Client: What surface does my minibinder cover? Its target is a carboxymuconolactone decarboxylase-like domain-containing protein from Bacillaceae.

Target: MPWIKPAKQSDLKGMEIYSELDQPVPVFNRLIARSPEIFSAFMPLASAVKAGVLSEFETETVVVFVSKQNGCNFCYNGHGSLLKEISGNEEILEDLNEYQESSSFPDHLKHILVYAEKLVTSPQDLKKEDIKRLLEDGYSEKEIVEINQLISYTSYTNQTSIGLGL

Starting binder: GETPLQAIMKVFPKHKRMQKINRRIREIEEAAGGSGSSAAEAEIAALRARYDRILAEIASDLSPDNFEEFLFLFLGR

Backbone model:
């Protein structure tokens, strides 16, 4: 149960972005909506982040991985279930725990997960070589920014969930 | 043992499908400009029936207490 009363579905109807929202709007978004100004900026950012270079499988893999690293059980369990469905692999979450040895992830995705792990758990250890590896995989500088923003956005939502009691 | 959160969040993909159904209904309504055709009305009815079947599946998948929590978390009830 959240520690702050979330906005009701009816509270959202007066917002300019209401017609663009995926409805019904879940509790995570309704908590942010307690600040209409932040919510109005957040929803376009969320859409843009999800429209980046990564496929749905790659995106959900990164989201699940980062959510595990940050200890967000709400995010991990929800997106973990979605990743199992997308991949058709009931073992995918166990495979992620040992992702570097697993055949479930292509090498370019493993390189992103190494980058994500450092960014989330030991960001002071990041070096230019971590970016160079992604460039060598064929990502443009724009696309690397999109990958970085997906990871950072996921940590943002993880802290939002944990800090508001999900 | 499986926690209530683990059980509830297993239905997250079904919730996403429910949201996609509602988006599709809205798209049909917007394309019709508020005046429904017989074909548009039939498509919307089929989508609402699909939504209700998914909700019934979730109710069957969860304990009564976990279903009430799902309604709060995802549907705002």
């Amino acid at each position: 149960m959240p520690w702050i009363k979330p906005a009701k579905q009816s509270d959202l109807k007066g917002m300019e972005i209401y017609s663009e929202l995926d409805q019904p709007v879940p509790v995570f978004n309704r908590l942010i909506a307690r600040s209409p100004e932040i919510f109005s900026a957040f929803m376009p950012l969320a859409s843009a982040v999800k429209a980046g270079v990564l496929s749905e499988f790659e995106t959900e893999t990164v989201v699940v991985f980062v959510s595990k690293q940050n200890g967000c059980n709400f995010c991990y369990n929800g997106h973990g279930s979605l990743l199992k469905e997308i991949s058709g692999n009931e073992e995918i979450l166990e495979d992620l725990n040992e992702y570097q040895e697993s055949s479930s992830f292509p090498d370019h995705l493993k390189h992103i997960l190494v980058y994500a792990e450092k960014l989330v758990t030991s960001p002071q250890d990041l070096k230019k070589e971590d970016i160079k590896r992604l460039l060598e995989d064929g990502y443009s500088e724009k696309e690397i920014v999109e990958i970085n923003q997906l990871i950072s956005y996921t940590s943002y939502t993880n802290q939002t969930s944990i800090g508001l009691g999900l | 043992g499986e926690t209530p959160l683990q059980a509830i969040m297993k239905v997250f993909p079904k919730h996403k499908r429910m949201q996609k159904i509602n988006r599709r209904i809205r798209e049909i309504e917007e394309a019709a400009g508020g005046s429904g055709s017989s074909a548009a009305e039939a498509e919307i009815a089929a989508l609402r029936a699909r939504y209700d079947r998914i909700l019934a599946e979730i109710a069957s998948d969860l304990s009564p207490d976990n279903f009430e929590e799902f309604l709060f978390l995802f549907l705002g009830r």

Consultant: The binder's first helix lies across the target's helical face from Asn73 to Glu85 and the loop around Pro24. Its third helix meets that loop, the target's N-terminus, Val27 and Arg30. All structures and binding changes here are computed rather than measured, reflecting how a structure prediction model rates each interface.

Client: What happens with binder Pro13 to Arg and Gln19 to Arg? The proline rests on target Ser81, Leu82 and Glu85, while the glutamine touches target Asp22 and hydrogen-bonds to Pro24's backbone.

Consultant: The mutant scores far below the starting design, which remains the current lead. It cannot be placed reliably on the target, so contacts offer no explanation.

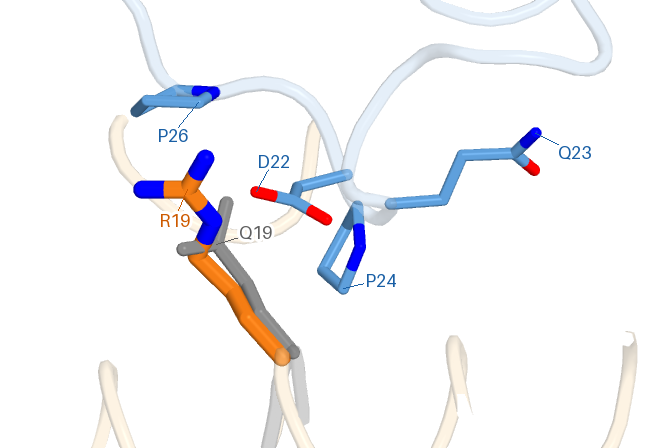
Gln19 to Arg, overlaid on the starting pose near target Asp22 and Pro24, with the old side chain gray, the new orange and the target blue. Dashes in these pictures mark polar contacts in a single prediction; the text counts only contacts that most of the models share.

Client: And Pro13 to Arg with Phe74 to Thr and Gly76 to Tyr? Binder Phe74 lies against target Pro26, and the glycine grazes target Gln9 and Arg30.

Consultant: Predicted binding is greatly reduced, again without a dependable pose. Binder Arg13 is a suspect, being common to both mutants, but never appears alone.

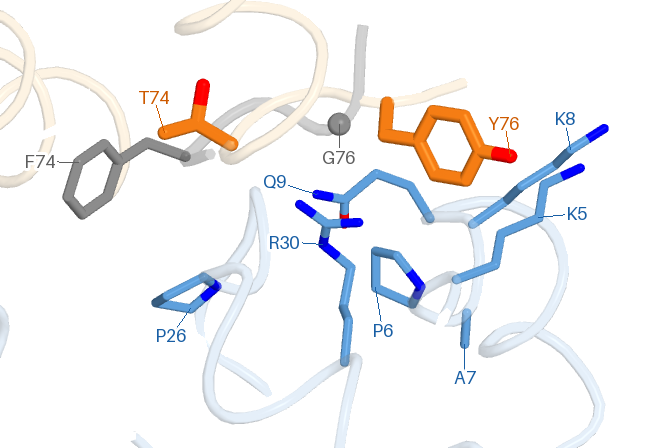
Gly76 to Tyr and Phe74 to Thr near target Gln9, Pro26 and Arg30.

Client: What about Leu75 to Val and Arg77 to Glu? The leucine touches target Pro24 and bonds through its backbone to Gln9. The arginine has no regular partner.

Consultant: This is a better predicted binder and becomes the current lead. The valine keeps Pro24, while the glutamate meets target Gln9 and hydrogen-bonds with Ser10 and, through its backbone, Arg30. An acidic tail may suit the nearby target Lys8 and Arg30, though either mutation could be responsible.

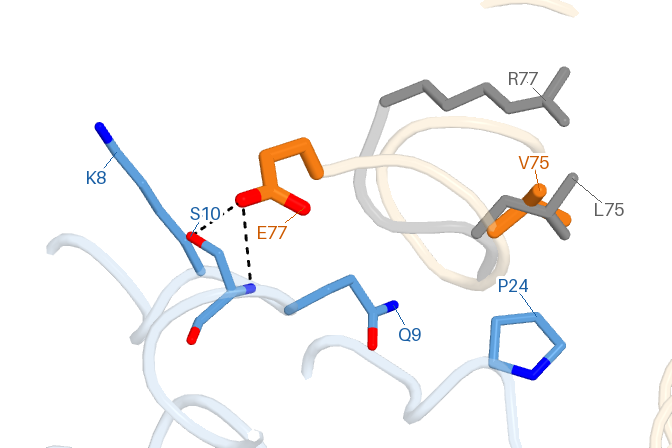
Arg77 to Glu and Leu75 to Val, with the old binder overlaid on the new pose, near target Lys8, Gln9, Ser10 and Pro24.

Client: How about His15 to Tyr, Phe72 to Tyr and Glu77 to Val? The histidine skims target Pro24 and Pro26, the phenylalanine covers target Met1, Pro2 and Val27, and the glutamate makes those tail contacts.

Consultant: Predicted binding is essentially unchanged, so the current lead stays. Binder Tyr15 settles on Pro24 and Pro26, Tyr72 trades target Val27 for Pro6, and Val77 lets go. Gains and losses may cancel.

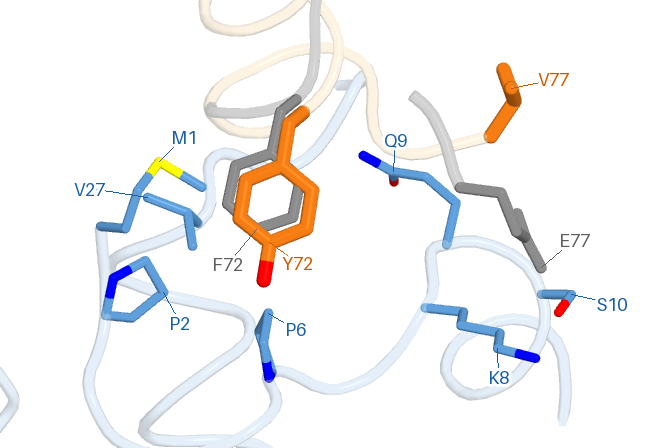
Phe72 to Tyr and Glu77 to Val near target Met1, Pro2, Gln9 and Ser10.

Client: Suppose His15 goes to Phe, with Gln6 to Glu and Ile28 to Val? The glutamine brushes target Asn77, and the isoleucine lacks a partner.

Consultant: That scores above the current lead, and all three mutations carry forward. Binder Phe15 lies against target Pro24 and Pro26, while the other two gain nothing directly. Aromatic rings stack well on proline, a plausible cause that this mutant doesn't isolate.

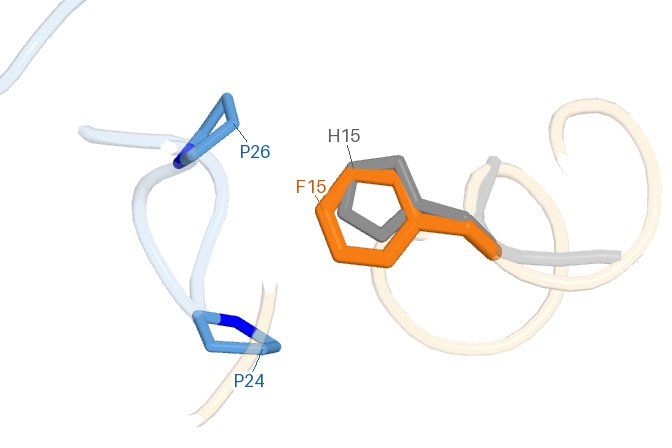
His15 to Phe beside target Pro24 and Pro26.

Client: What of Pro13 to Thr and Glu77 to Tyr? The proline still meets target Ser81, Leu82 and Glu85, and the glutamate now engages target Lys8, Gln9 and Ser10.

Consultant: It is predicted to bind worse. The threonine keeps those neighbours and hydrogen-bonds to Glu85, but the tyrosine shifts toward target Pro6 and loses Ser10. Removing the negative charge beside Lys8 may contribute.

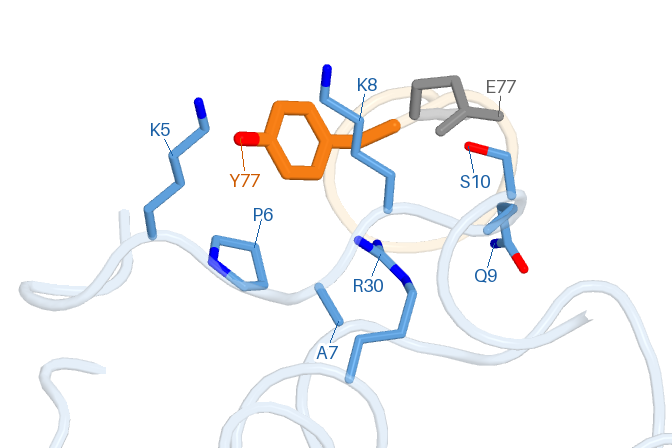
Glu77 to Tyr near target Pro6, Lys8, Gln9 and Ser10.

Client: And Asp61 to Asn, in the binder's second helix, off the interface?

Consultant: It scores about level with the current lead and isn't kept. The asparagine also finds no partner, so this charge seems unimportant.

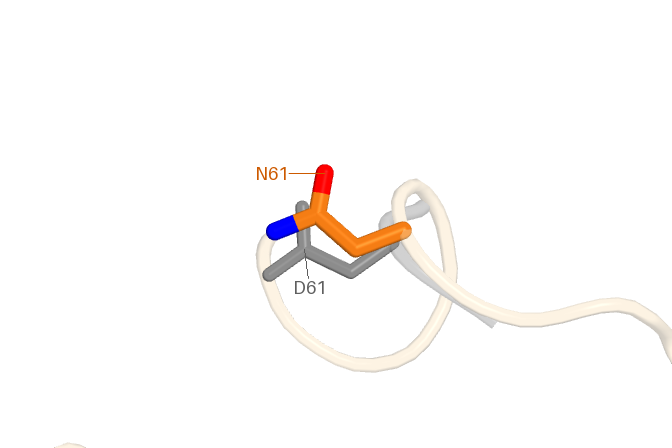
Asp61 to Asn, with no target residue close enough to show.

Client: What does Val11 to Gln do? That first-helix valine has no lasting contact with the target.

Consultant: Predicted binding is improved, making this the current lead. The glutamine doesn't engage the target either. Binder Gly76 regains a backbone hydrogen bond to target Gln9 while other contacts disappear, so the reason is unclear.

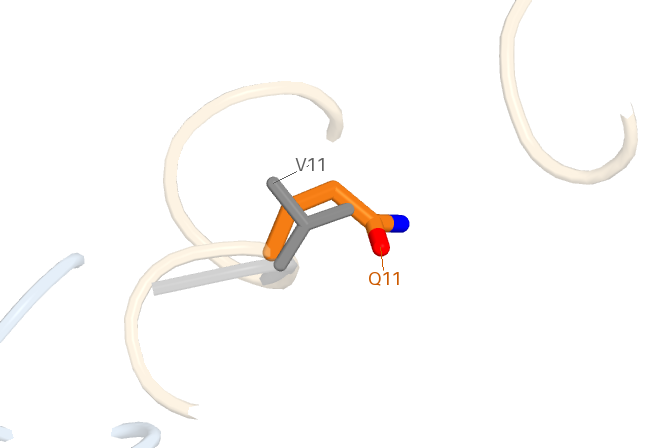
Val11 to Gln, with no target residue nearby.

Client: And Ile58 to Val, another second-helix position without a target partner?

Consultant: Predicted binding stays about the same, and the isoleucine is retained. Contacts don't change, suggesting the small trim is tolerated.

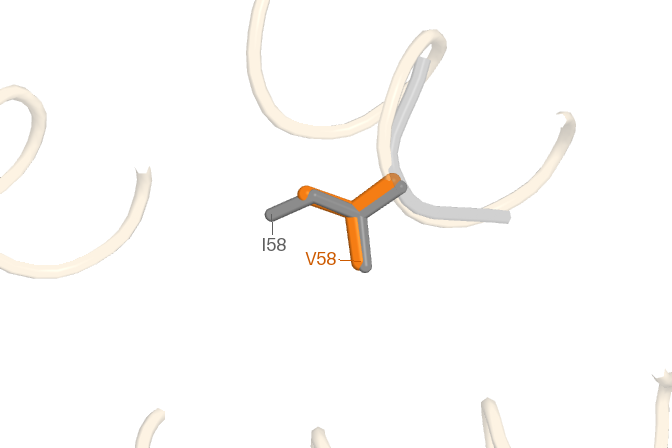
Ile58 to Val, with no target residue in range.

Client: How do Glu69 to Asp and Phe74 to Leu fare? The glutamate just reaches target Met1, and the ring sits on target Pro26.

Consultant: They make a poorer predicted binder. The aspartate touches Met1, but the leucine only grazes the loop around Pro26, and binder Leu73 leaves the target's own Phe74. A branched side chain may cover proline less well than a flat ring.

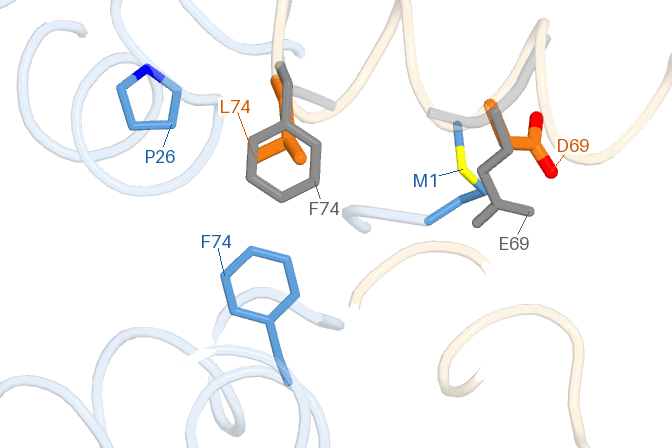
Binder Phe74 to Leu and Glu69 to Asp near target Met1, Pro26 and Phe74.

Client: Consider Met9 to Asn, Pro13 to Glu and Val75 to Tyr. The methionine nestles against target Phe74, Asn77 and Gly78, the proline borders target Glu85, and the valine touches target Pro24.

Consultant: This mutant is predicted to bind much worse. The asparagine loses Gly78, the glutamate puts like charge beside Glu85, and binder Arg17's salt bridge to Glu85 disappears. The tyrosine keeps Pro24. Repulsion and lost hydrophobic packing are both plausible causes.

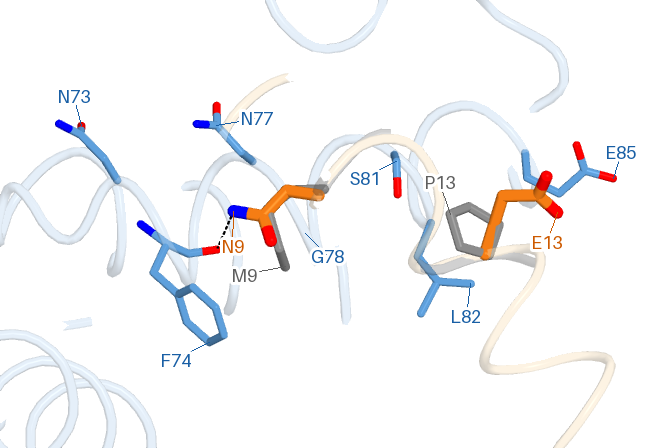
Met9 to Asn and Pro13 to Glu near target Phe74, Gly78, Leu82 and Glu85.

Client: What about Leu5 to Lys and Val75 to Met? The leucine leans on target Asn73 and Phe74, the valine on Pro24.

Consultant: Predicted binding is reduced. The methionine retains Pro24, but the lysine abandons the leucine's partners and merely brushes target Leu166. That aromatic patch probably prefers a nonpolar neighbour.

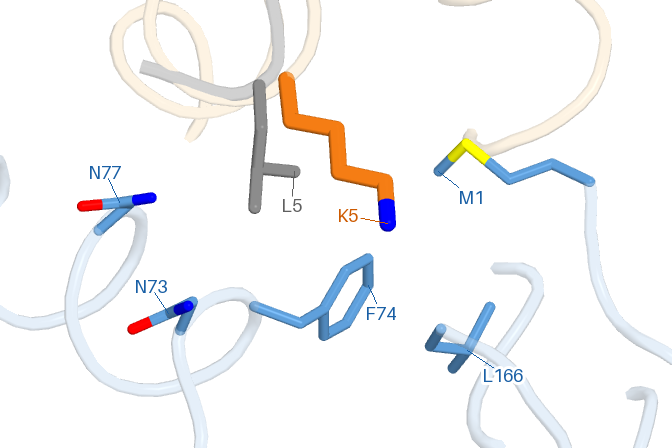
Leu5 to Lys near target Asn73, Phe74 and Leu166.

Client: And Glu6 to Gln, Arg48 to Glu and Glu77 to Gln? The first skims target Asn77, the second has no partner, and the third holds target Lys8, Gln9, Ser10 and Arg30.

Consultant: The mutant roughly ties with the current lead, which stays. Binder Gln77 bonds through its backbone to Gln9 and Arg30, and the other two gain nothing. The tail's acidic side chain therefore seems dispensable, at least in this combination.

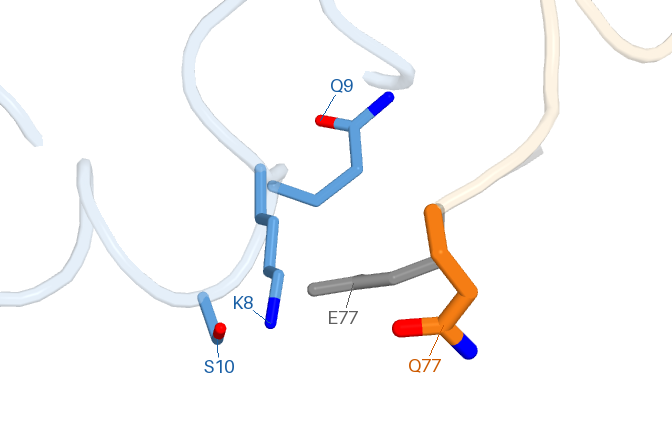
Glu77 to Gln beside target Lys8, Gln9 and Ser10.

Client: What about Met9 to Ile, Pro13 to Asn and Phe72 to Tyr? The first two sit on the target's helical face, the third on its Met1, Pro2 and Val27.

Consultant: It scores below the current lead. The asparagine and tyrosine preserve their predecessors' contacts, but the isoleucine misses target Gly78, and binder Leu5 and Leu73 both leave target Phe74. Branching near the backbone may fit less well than flexible methionine.

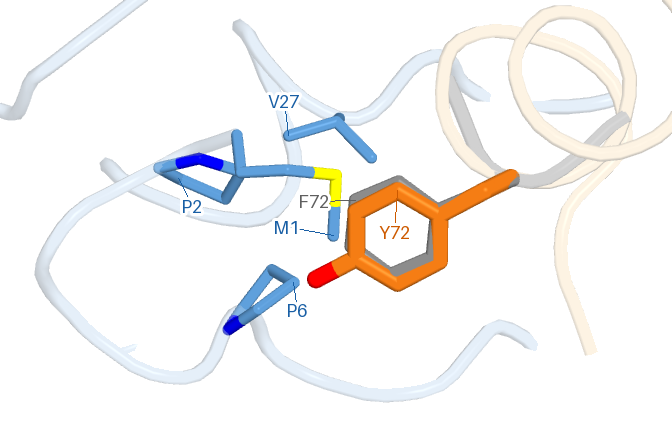
Phe72 to Tyr near target Met1, Pro2, Pro6 and Val27.

Client: Take Phe15 to Ala, Phe72 to Arg and Glu77 to Asp. These cover, respectively, the target's Pro24 and Pro26, its N-terminus, and its Lys8 to Ser10.

Consultant: The result is a poorer predicted binder. The alanine loses those prolines, the arginine gives up target Pro2 and Val27, and the aspartate scarcely reaches Gln9. Losing aromatic surface probably matters, but the effects can't be separated.

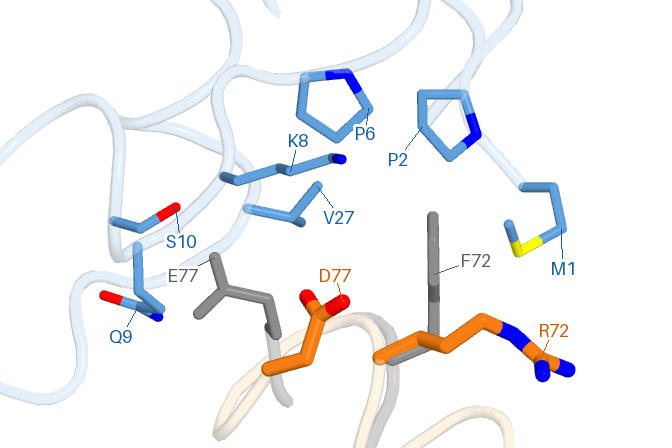
Phe72 to Arg and Glu77 to Asp near target Met1, Pro2, Gln9 and Val27.

Client: And binder Phe74 to Met with Glu77 to Gln, at the contacts with target Pro26 and Lys8 to Ser10?

Consultant: That pair is predicted to bind worse. The methionine only skims the proline loop, and the glutamine hardly meets Lys8. Since binder Gln77 is tolerated in another mutant, the missing ring is the likelier cause, echoing the leucine result.

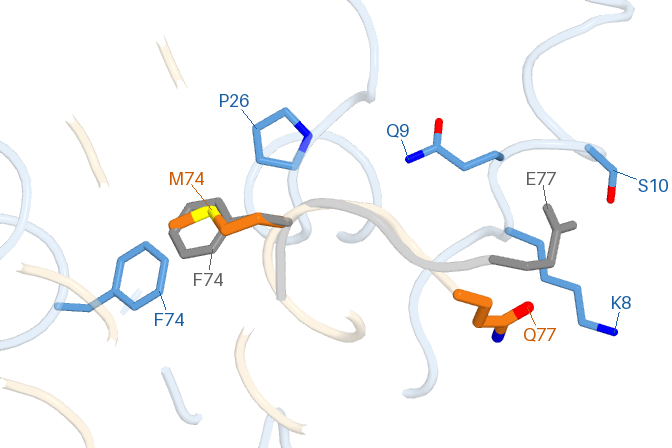
Binder Phe74 to Met and Glu77 to Gln near target Lys8, Gln9, Pro26 and Phe74.

Client: What does Met9 to Tyr do alone, where methionine meets target Phe74, Asn77 and Gly78?

Consultant: Predicted binding is sharply reduced. The tyrosine keeps Phe74 and Asn77 but loses Gly78, and binder Leu5 and Leu73 again come off target Phe74. Glycine lets a neighbouring helix approach closely, and a bulky ring probably props the two apart.

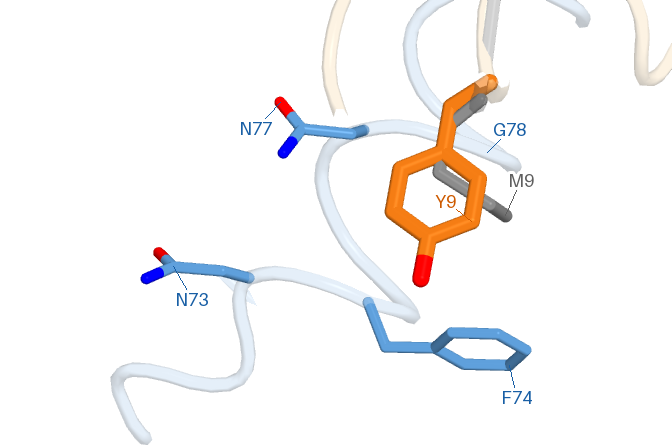
Met9 to Tyr near target Asn73, Phe74, Asn77 and Gly78.

Client: How about Gln19 to Arg, Gly76 to Asp and Glu77 to Val? The glutamine spans target Asp22 to Pro24, the glycine's backbone bonds to target Gln9, and the glutamate holds the surrounding stretch.

Consultant: It scores below the current lead. The arginine hydrogen-bonds to the backbones of Asp22 and Pro24, but the aspartate touches Gln9 without bonding and the valine detaches. A loosened tail may be responsible.

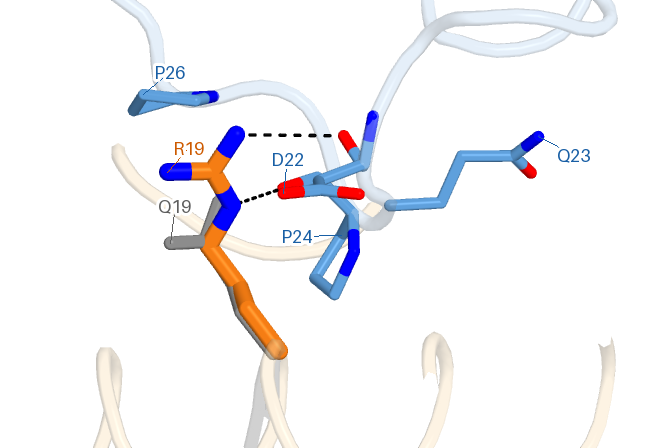
Gln19 to Arg near target Asp22, Gln23, Pro24 and Pro26.

Client: Which design comes out best overall?

Consultant: The current lead, carrying Gln6 to Glu, Val11 to Gln, His15 to Phe, Ile28 to Val, Leu75 to Val and Arg77 to Glu. It is predicted to bind far better than the start, with a confidently modelled interface.

Its sequence: GETPLEAIMKQFPKFKRMQKINRRIREVEEAAGGSGSSAAEAEIAALRARYDRILAEIASDLSPDNFEEFLFLFVGE

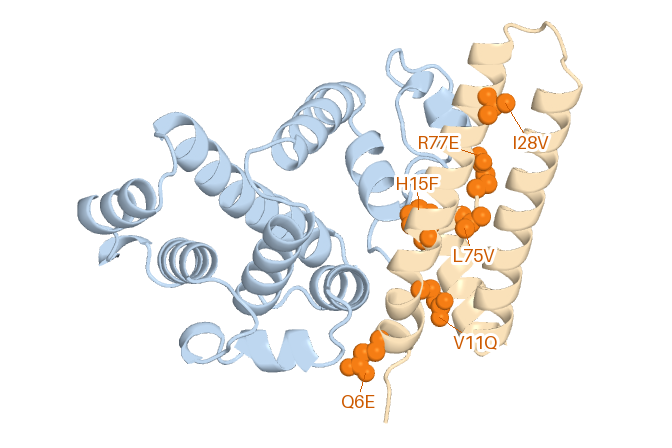
The whole final complex, with the target pale blue, the binder pale orange and side chains differing from the start as orange spheres.

Client: So what does this target want from a binder?

Consultant: The predictions favor close nonpolar packing on the target's helical face, supplied by binder Leu5, Met9, Phe12 and Pro13, with the clearest evidence for slender Met9. They favor aromatic rings at binder positions 15 and 74 against the proline loop, and at 72 against the N-terminus. Around these, binder Arg17 and Arg23 pair with target Glu85 and Asp22, binder Gln19 bonds to the loop's backbone, and a tail with Gly76 and Glu or perhaps Gln at 77 reaches target Gln9.

They disfavor bulky, branched or polar replacements at binder position 9, charge at 5 or 13, and removal of those rings. Most of these preferences come from combined mutations, so they remain inferences.